# Substitutions in a nanobody against a thioredoxin family protein

The target is a thioredoxin family protein from Campylobacterota, possibly one domain of it.

Target sequence: MEVNLLKKIIKEKEAIIVYFSGENCSVCKVLQPKIKETIKNNFEKINFLEIKTEDYPLTCGEYSIFSIPTILVFLDGKEFARYGRNISIAQFIQNTSRPYNLLFG

The site takes in the N-terminus, the helical stretch from N4 to E12, the region from K36 to I46, the N47–L49 strand and E54–P57.

The binder is a nanobody, numbered sequentially along its chain rather than by an antibody scheme.

Starting sequence: EVQLQESGGGLVQAGGSLRLSCAASGSTSGISFMGWYRQAPGKQREVVAVIRSGGGIPYVDSVKGRFTISRDNAKNTVYLQMNSLKPEDTAVYYCNVLIETHFLTMEWGKGTLVTVSS

Modelled complex:
């Protein structure tokens, strides 16, 4: 996804997770369904978008993506948090719950 | 479950024209953007043009004035009219759609080769 289109999507969505991954990344393939399930069960109003980093080096540079997987959490158009391959799902839920409830009520 | 079928690629002489088509089928109601990307040998994939479902602004920097993106919403088909082709336009051209459902998904076509000879 090109930088300007991604910026537009982030601004248009009240909440979105952008998941930076790769074609030959086994950790990315295992983690992605866990993040999607967490959103479905806890944060159903957060959108999810996966970006394959091999296809979009300029976008990776714009958002300072130096390793994969990288999970960016945007709330109200602004980066709230970012996580790497060692993300704790429990901590992700704990950190995200209060801002989520403030945003969506 | 969106499938993309690209067509219209081929060999063309410099200065010539081609029209690429990409038809989307399946669960198409969530498509918000359709676009064209290209990848030349040894280069990174780059955006050529993107269009919104209701129309939009083409993102075409290096091909501005030569390429035109358009869309037929009734057919879920995006077109790339490529005029005044140059050898540096030689690439595999990929159709792409953004599907805006609960989980935003980008779907890619398999690509169509465009070769521009001098």
């Amino acid at each position: 996804m090109e930088v300007n289109l991604l910026k537009k999507i982030i601004k248009e969505k009240e909440a979105i997770i952008v998941y930076f991954s790769g074609e030959n990344c086994s950790v990315c393939k295992v983690l992605q369904p866990k993040i999607k399930e967490t959103i479905k069960n806890n944060f159903e109003k957060i959108n999810f978008l996966e970006i394959k980093t091999e296809d979009y080096p300029l976008t990776c540079g714009e958002y300072s993506i130096f390793s994969i997987p990288t999970i960016l959490v945007f709330l109200d158009g602004k980066e709230f948090a970012r996580y790497g391959r060692n993300i704790s799902i429990a901590q992700f839920i704990q950190n995200t719950s209060r801002p989520y409830n403030l945003l969506f009520g | 479950e969106v499938q993309l079928q690209e067509s219209g690629g081929g060999l063309v002489q410099a200065g010539g024209s081609l029209r690429l088509s990409c038809a989307a089928s399946g669960s198409t109601s969530g498509i918000s953007f359709m676009g064209w990307y290209r990848q030349a040998p040894g280069k990174q994939r780059e955006v050529v043009a993107v269009i919104r479902s209701g129309g939009g602004i083409p993102y075409v920097d290096s091909v501005k004035g030569r390429f035109t993106i358009s869309r037929d919403n009734a057919k879920n088909t995006v077109y790339l009219q490529m005029n005044s082709l140059k050898p540096e336009d030689t690439a595999v051209y990929y159709c792409n759609v953004l599907i805006e459902t609960h989980f935003l998904t980008m779907e890619w076509g398999k690509g169509t080769l465009v070769t521009v000879s001098s």

All structures and effects here come from computation, not experiment. Each mutant is built on and compared with the best design so far, called the reference. The first reference is the starting design, which cannot be placed reliably on the target.

## 1. P58E

On this prediction, P58E in CDR2 would make binding weaker. A rigid proline becomes a flexible, negatively charged residue, but neither version has a dependable binding mode, so contacts cannot explain the difference. The starting design remains the reference.

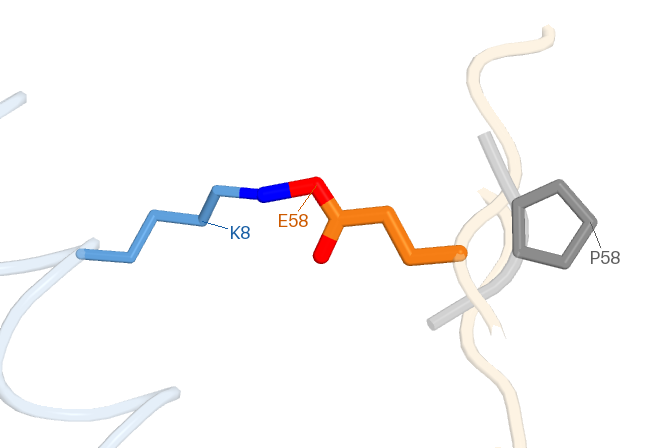
P58E near target K8, with the old binder laid onto the new pose, the old side chain in gray, the new in orange and target residues in blue. Throughout, dashed lines are the polar contacts of just the one model drawn; some don't hold up in repeat predictions, and the text doesn't count them.

## 2. R52Y, F103A and L104T

Predicted binding deteriorates after R52Y in CDR2 with F103A and L104T in CDR3. The mutant gives up a positive charge and much of CDR3's hydrophobic bulk. Its placement is still uncertain, and no single substitution can be blamed. None is kept.

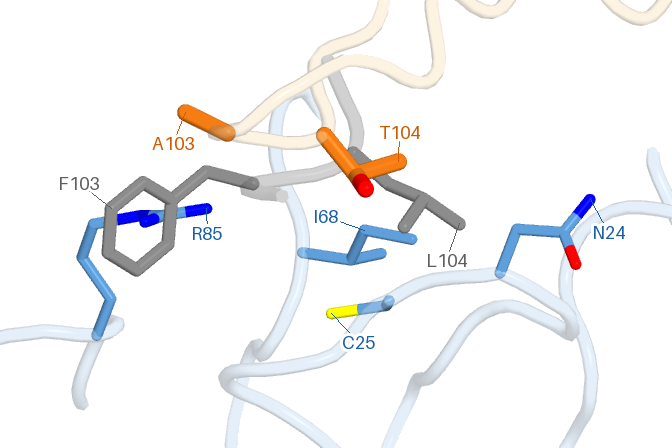
L104T and F103A with target N24, C25, I68 and R85, the old binder laid onto the new pose.

## 3. L98Y

Following L98Y in CDR3, modelled binding is reduced. Tyrosine is larger and more polar than leucine, but with no settled pose for either, the cause is unclear. The reference keeps L98.

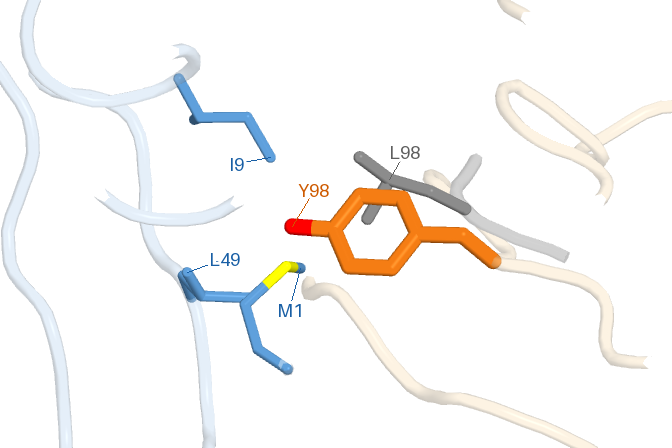
L98Y with target M1, I9 and L49.

## 4. G56D

G56D in CDR2 is predicted to favor complex formation. The binder now takes a defined position, although D56 makes no persistent contact with the target. Replacing glycine may restrict the loop, or the charge may act at a distance, but the contacts show neither. This mutant becomes the reference.

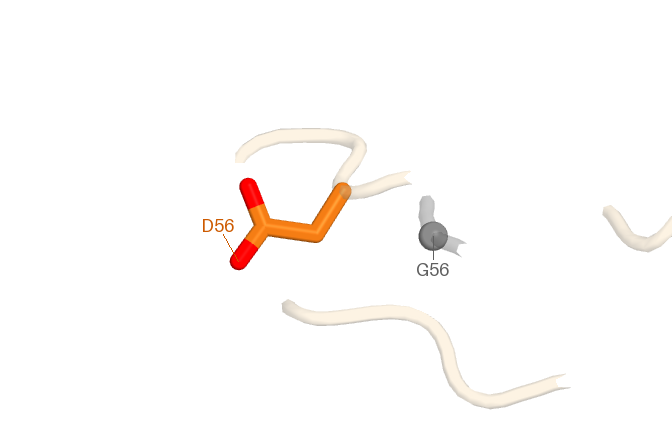
G56D, with no target residue close enough to be drawn.

## 5. H102Q and L104F

In the H102Q/L104F mutant, both changes in CDR3, predicted recognition of the target is better. H102 hydrogen-bonds to the backbone of target E44 and I46, and Q102 extends this to F43, plausibly because its flexible amide fits the loop well. F104 retains the leucine's contacts with target N47 and L49 and also reaches I9, K13 and I16. Both positions keep their main-chain hydrogen bonds with target F48.

Elsewhere, binder Y37 gains a hydrogen bond to target E2 and T101 a backbone bond to N47, while binder L98 loses I9 and M106 loses M1. Both substitutions are carried forward, their shares unresolved.

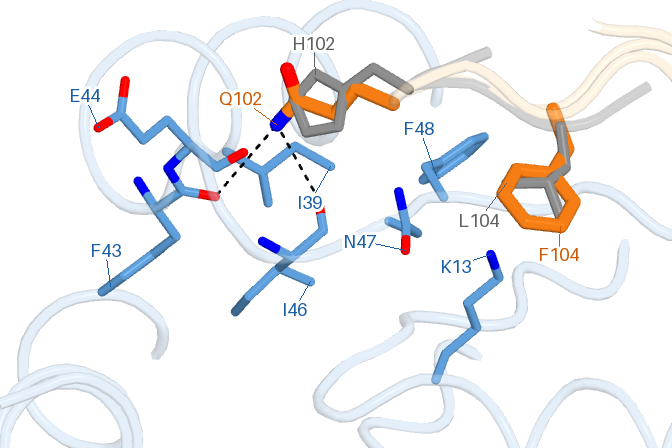
H102Q and L104F with target K13, I39, F43, E44 and I46–F48.

## 6. F33Y, L98I and F104L

On this prediction, F33Y in CDR1 with L98I and F104L in CDR3 would make binding stronger. F33 lies against target L5 and I9. Y33 keeps L5 and trades I9 for E12, a carboxylate its hydroxyl can hydrogen-bond to. Position 98 shifts from target M1 to L5, and the restored L104 gives up I9, K13 and I16, so the phenylalanine's wider reach appears dispensable.

Binder Q102 adds a backbone bond to target N47. However, binder Y37 loses E2, F103 loses K40, and E100 comes close to the like-charged E12. The three substitutions enter the reference together, with none individually credited.

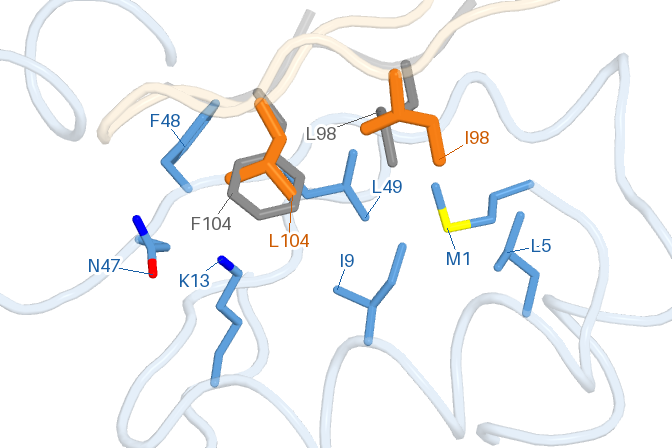
F104L and L98I with target M1, L5, I9, K13 and N47–L49.

## 7. F103A

Computed binding deteriorates sharply after F103A in CDR3. The ring of F103 rests against target K36, I39 and F48, and with alanine the binder can no longer be placed reliably. A methyl group presumably cannot fill this largely nonpolar surface, which points to F103 as an anchor. The reference retains it.

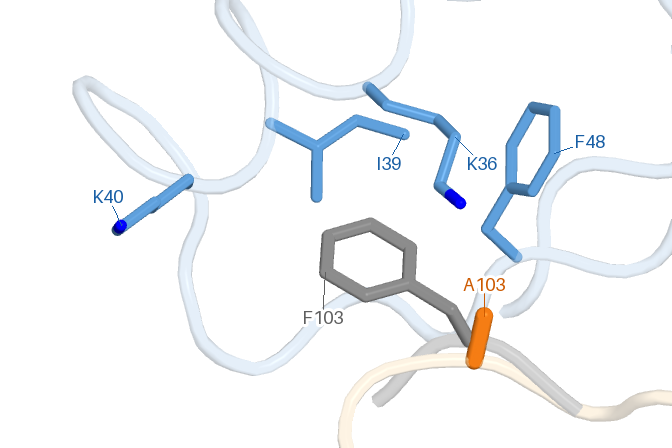
F103A with target K36, I39, K40 and F48.

## 8. L104S

Following L104S in CDR3, predicted binding is greatly reduced. L104 lies over target N47 and L49 while its main chain pairs with F48, and the serine mutant has no dependable pose. Serine could make the same backbone bonds, so the likely deficit is the nonpolar side chain that supports them. L104 stays.

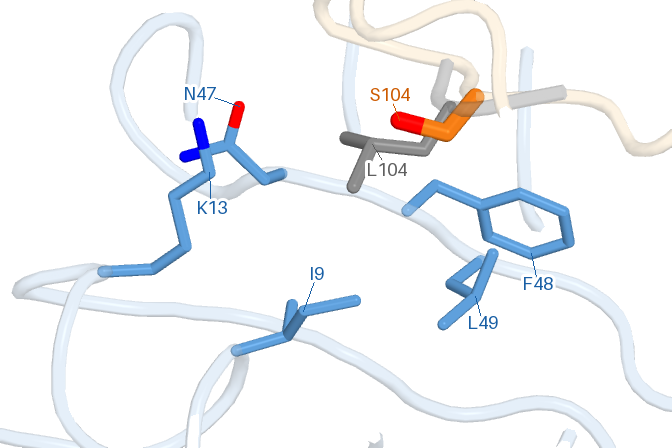
L104S with target I9, K13 and N47–L49.

## 9. M106I

M106I in CDR3 is expected to favor complex formation. M106 sits against target M1, which the shorter, branched isoleucine only grazes. Meanwhile, framework Y37 regains its contact and hydrogen bond with target E2. The benefit may therefore be indirect, through a better fit of the target's N-terminus. I106 joins the reference.

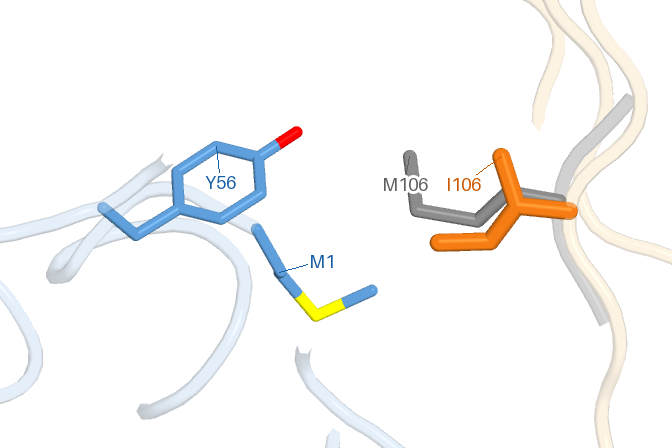
M106I with target M1 and Y56.

## 10. S53R, E100D and T101G

In the mutant combining S53R in CDR2 with E100D and T101G in CDR3, modelled recognition is intact and about equal to the reference's. Position 53 makes no lasting contact as either residue. The shorter D100 keeps the salt bridge to target K13 without approaching E12, and G101 preserves the backbone bond to N47, which needs no side chain. Binder L104 gains target K13, while Q102 loses its backbone bond to N47. The reference is unchanged.

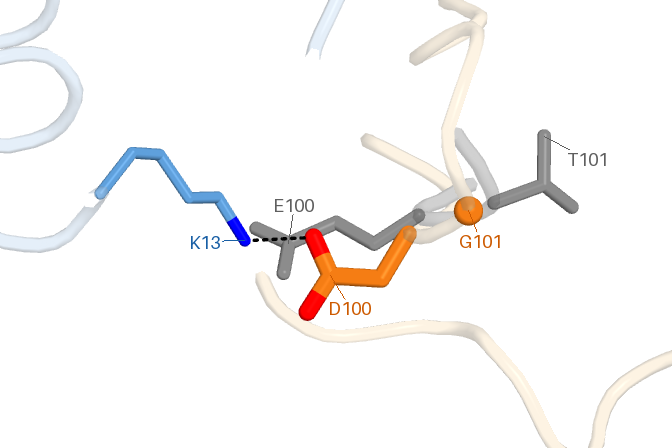
E100D and T101G with target K13.

## 11. P58E, Q102V and F103W

On this prediction, P58E in CDR2 with Q102V and F103W in CDR3 would make binding much weaker. In the reference, P58 touches target K8, Q102 bonds to the backbone of the F43–I46 loop, and F103 covers K36, I39 and F48. The mutant has no well-defined pose. Valine cannot form side-chain hydrogen bonds and tryptophan may be too large, but the effects cannot be separated. All three are dropped.

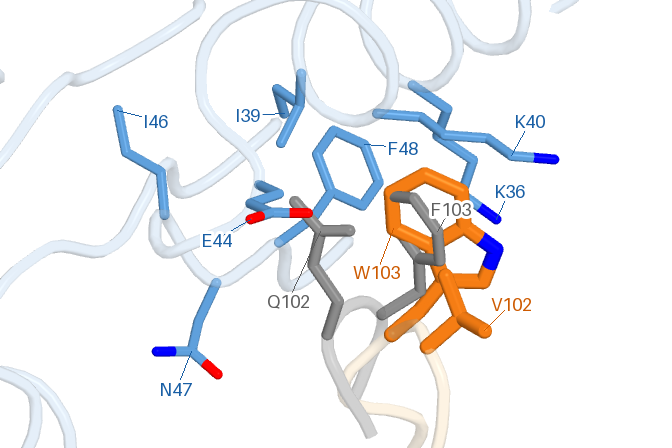
F103W and Q102V with target K36, I39, K40, E44 and I46–F48.

## 12. P58E

Predicted binding deteriorates after P58E alone on the current reference. The proline's contact with target K8 is replaced by a salt bridge, which does not explain the decline. An exposed ion pair may be worth less here than the proline's rigidity. P58 stays.

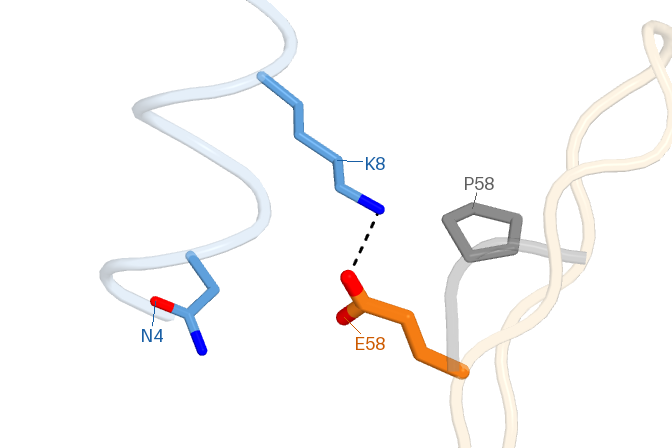
P58E with target N4 and K8.

## 13. I98R, E100N and T101L

Following I98R, E100N and T101L in CDR3, computed binding is greatly reduced. In the reference, I98 brushes target M1, L5 and I9, E100 pairs with K13, and T101 makes a backbone bond to N47. The mutant's position becomes uncertain. A charge beside a hydrophobic patch, the loss of the acid and a bulkier residue at 101 could each contribute. None is retained.

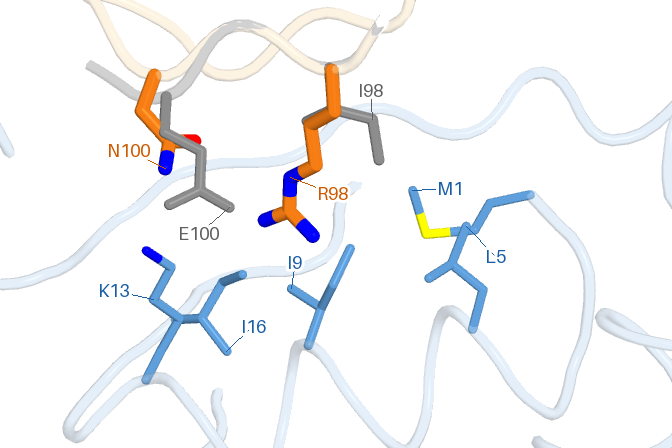
I98R and E100N with target M1, L5, I9, K13 and I16, the mutant laid onto the earlier design's pose.

## 14. S32A and P58E

S32A in CDR1 with P58E in CDR2 is predicted to strongly disfavor complex formation. Position 32 makes no steady contact before or after, and E58 both touches and salt-bridges target K8. Binder I98 and I106 settle against target L5 and M1, respectively, and E100 moves away from E12, but Y37 loses its hydrogen bond to E2. The decline exceeds that of P58E alone, suggesting that S32 matters indirectly, perhaps for loop shape. The reference stands.

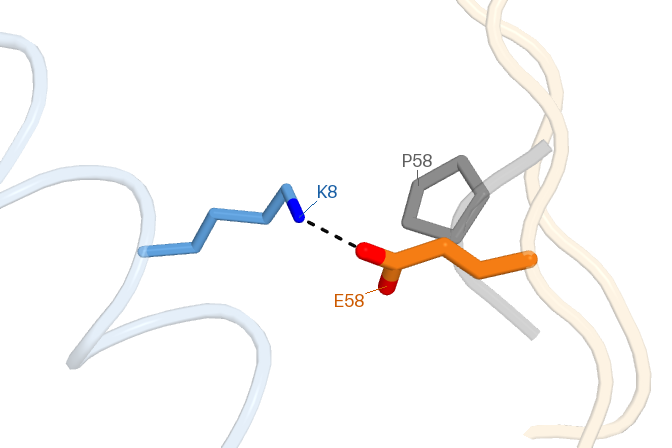
P58E with target K8.

## 15. R52S, P58E and T101G

In the mutant combining R52S and P58E in CDR2 with T101G in CDR3, predicted recognition is better. S52 gives up the arginine's salt bridge to target E12, E58 adds one to K8 while staying against it, and G101 keeps the backbone bond to N47. Binder I98 gains firmer contact with target L5, and E100 no longer crowds E12.

Because P58E alone is unfavorable, the gain seems to depend on its companions. Removing R52 might help E58 engage K8, though no mutant isolates this. All three pass into the reference.

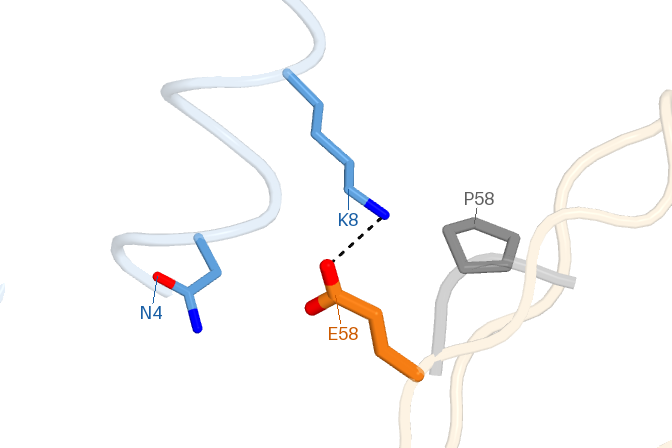
P58E with target N4 and K8.

## 16. E58Y

On this prediction, E58Y in CDR2 would make binding weaker. Tyrosine leaves target K8 and only skims E2 and N4. Binder Y33 moves against K8 and D56 takes over the salt bridge, but Y37 loses E2 entirely. The ring may be disturbing the fit around the target's N-terminus. E58 is kept.

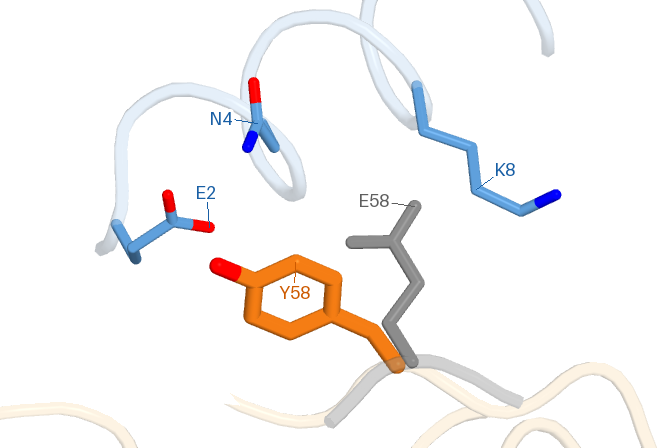
E58Y with target E2, N4 and K8.

## 17. L104V and I106T

Modelled binding deteriorates sharply after L104V and I106T in CDR3. V104 still pairs with the backbone of target F48 but exchanges contacts with K13 and N47 for L49. T106 loses the isoleucine's light touch on M1 and L49. Binder Y37 also loses target E2, and Q102 its backbone bond to N47. Less nonpolar bulk on this side of the loop may loosen the interface, through either substitution or both. Neither is kept.

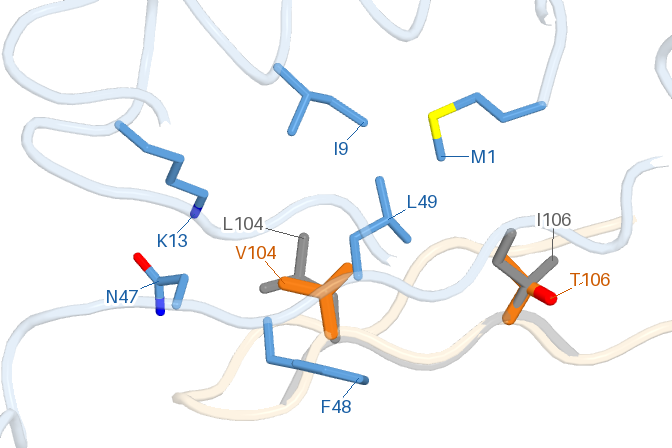
L104V and I106T with target M1, I9, K13 and N47–L49.

## 18. E58F, I98L and Q102K

Following E58F in CDR2 with I98L and Q102K in CDR3, predicted binding is greatly reduced. F58 abandons target K8 for E2, and L98 keeps M1 but swaps L5 for I9. Q102 bonds to the backbone of target I39, F43, E44 and I46, whereas K102 retains only E44 among these, plausibly because lysine cannot reproduce the amide's geometry.

Binder D56 gains target K8, F103 gains K40 and L104 gains L49. Against that, Y33 lies less closely on E12, Y37 loses its bond to E2 and G101 its bond to N47. The cause may be shared, and the reference stays.

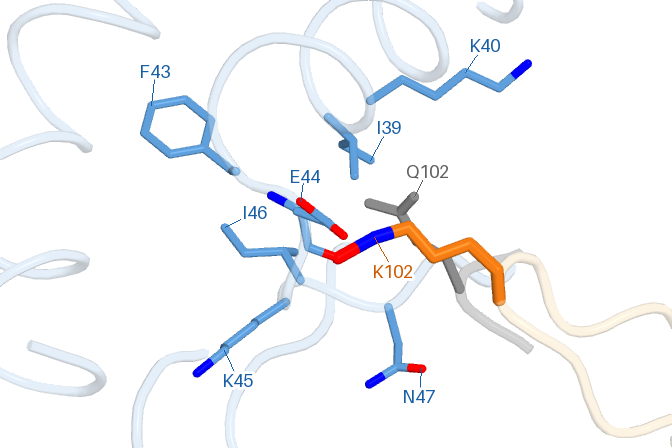
Q102K with target I39, K40 and F43–N47.

## 19. E100Y, G101H and Q102V

E100Y, G101H and Q102V in CDR3 are together expected to strongly disfavor complex formation. They remove the acid that pairs with target K13, add bulk where the backbone bonds to N47, and delete the amide that holds the F43–I46 loop. No trustworthy pose remains, and the individual effects are unknown. The mutant is set aside.

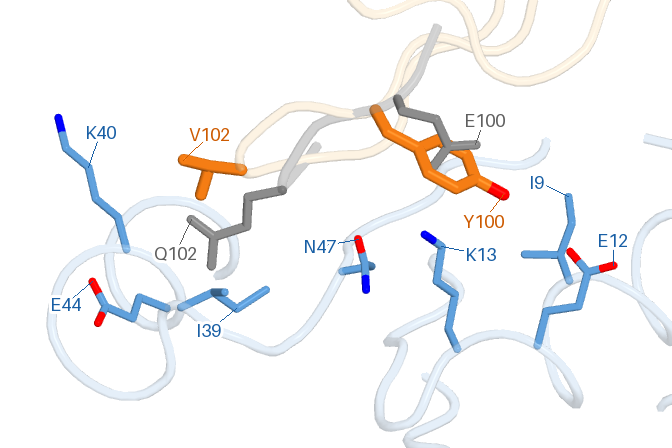
Q102V and E100Y with target I9, E12, K13, I39, K40, E44 and N47.

## The resulting design

The best design overall is mutant 15, carrying F33Y, R52S, G56D, P58E, L98I, T101G, H102Q and M106I. It is predicted to bind far better than the starting design, with a confidently modelled interface.

Final sequence: EVQLQESGGGLVQAGGSLRLSCAASGSTSGISYMGWYRQAPGKQREVVAVISSGGDIEYVDSVKGRFTISRDNAKNTVYLQMNSLKPEDTAVYYCNVIIEGQFLTIEWGKGTLVTVSS

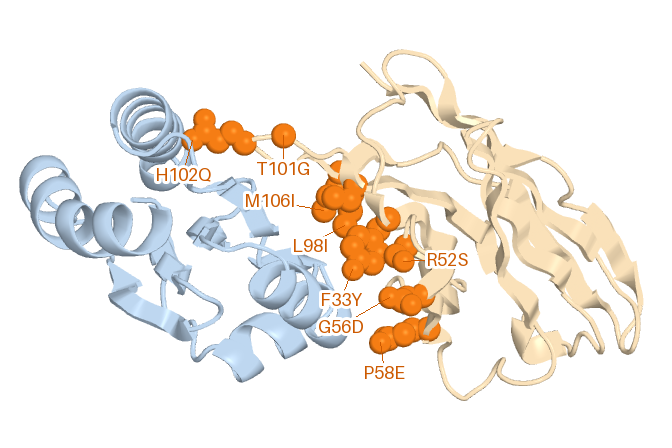
The whole final complex, with the target in pale blue, the binder in pale orange and side chains that differ from the start as orange spheres.

## What the predictions favor

The predictions favor a CDR3 that runs along the target's N47–F48 strand, held by backbone bonds from binder positions 101, 102 and 104. Glutamine at 102 suits the exposed backbone of target I39–I46, and phenylalanine at 103 covers K36, I39 and F48. Position 104 needs a sizeable hydrophobic residue such as leucine, while threonine or glycine serves at 101.

Around this core, the favored binder offers isoleucine at 98 to target M1 and L5, tyrosine at 33 to L5 and E12, and an acid at 100 to K13. Framework Y37 and V47 meet target E2, helped apparently by isoleucine at 106, and framework Q44 rests on P57. Aspartate at 56 is favored without a steady contact, and glutamate at 58 only in the company of S52 and G101.

The clearest things to avoid are alanine at 103, serine at 104 and an aromatic in place of E58. Valine or lysine at 102, arginine at 98 and alanine at 32 are also suspect, though each appears only in combination. A new salt bridge is not enough by itself to improve predicted binding.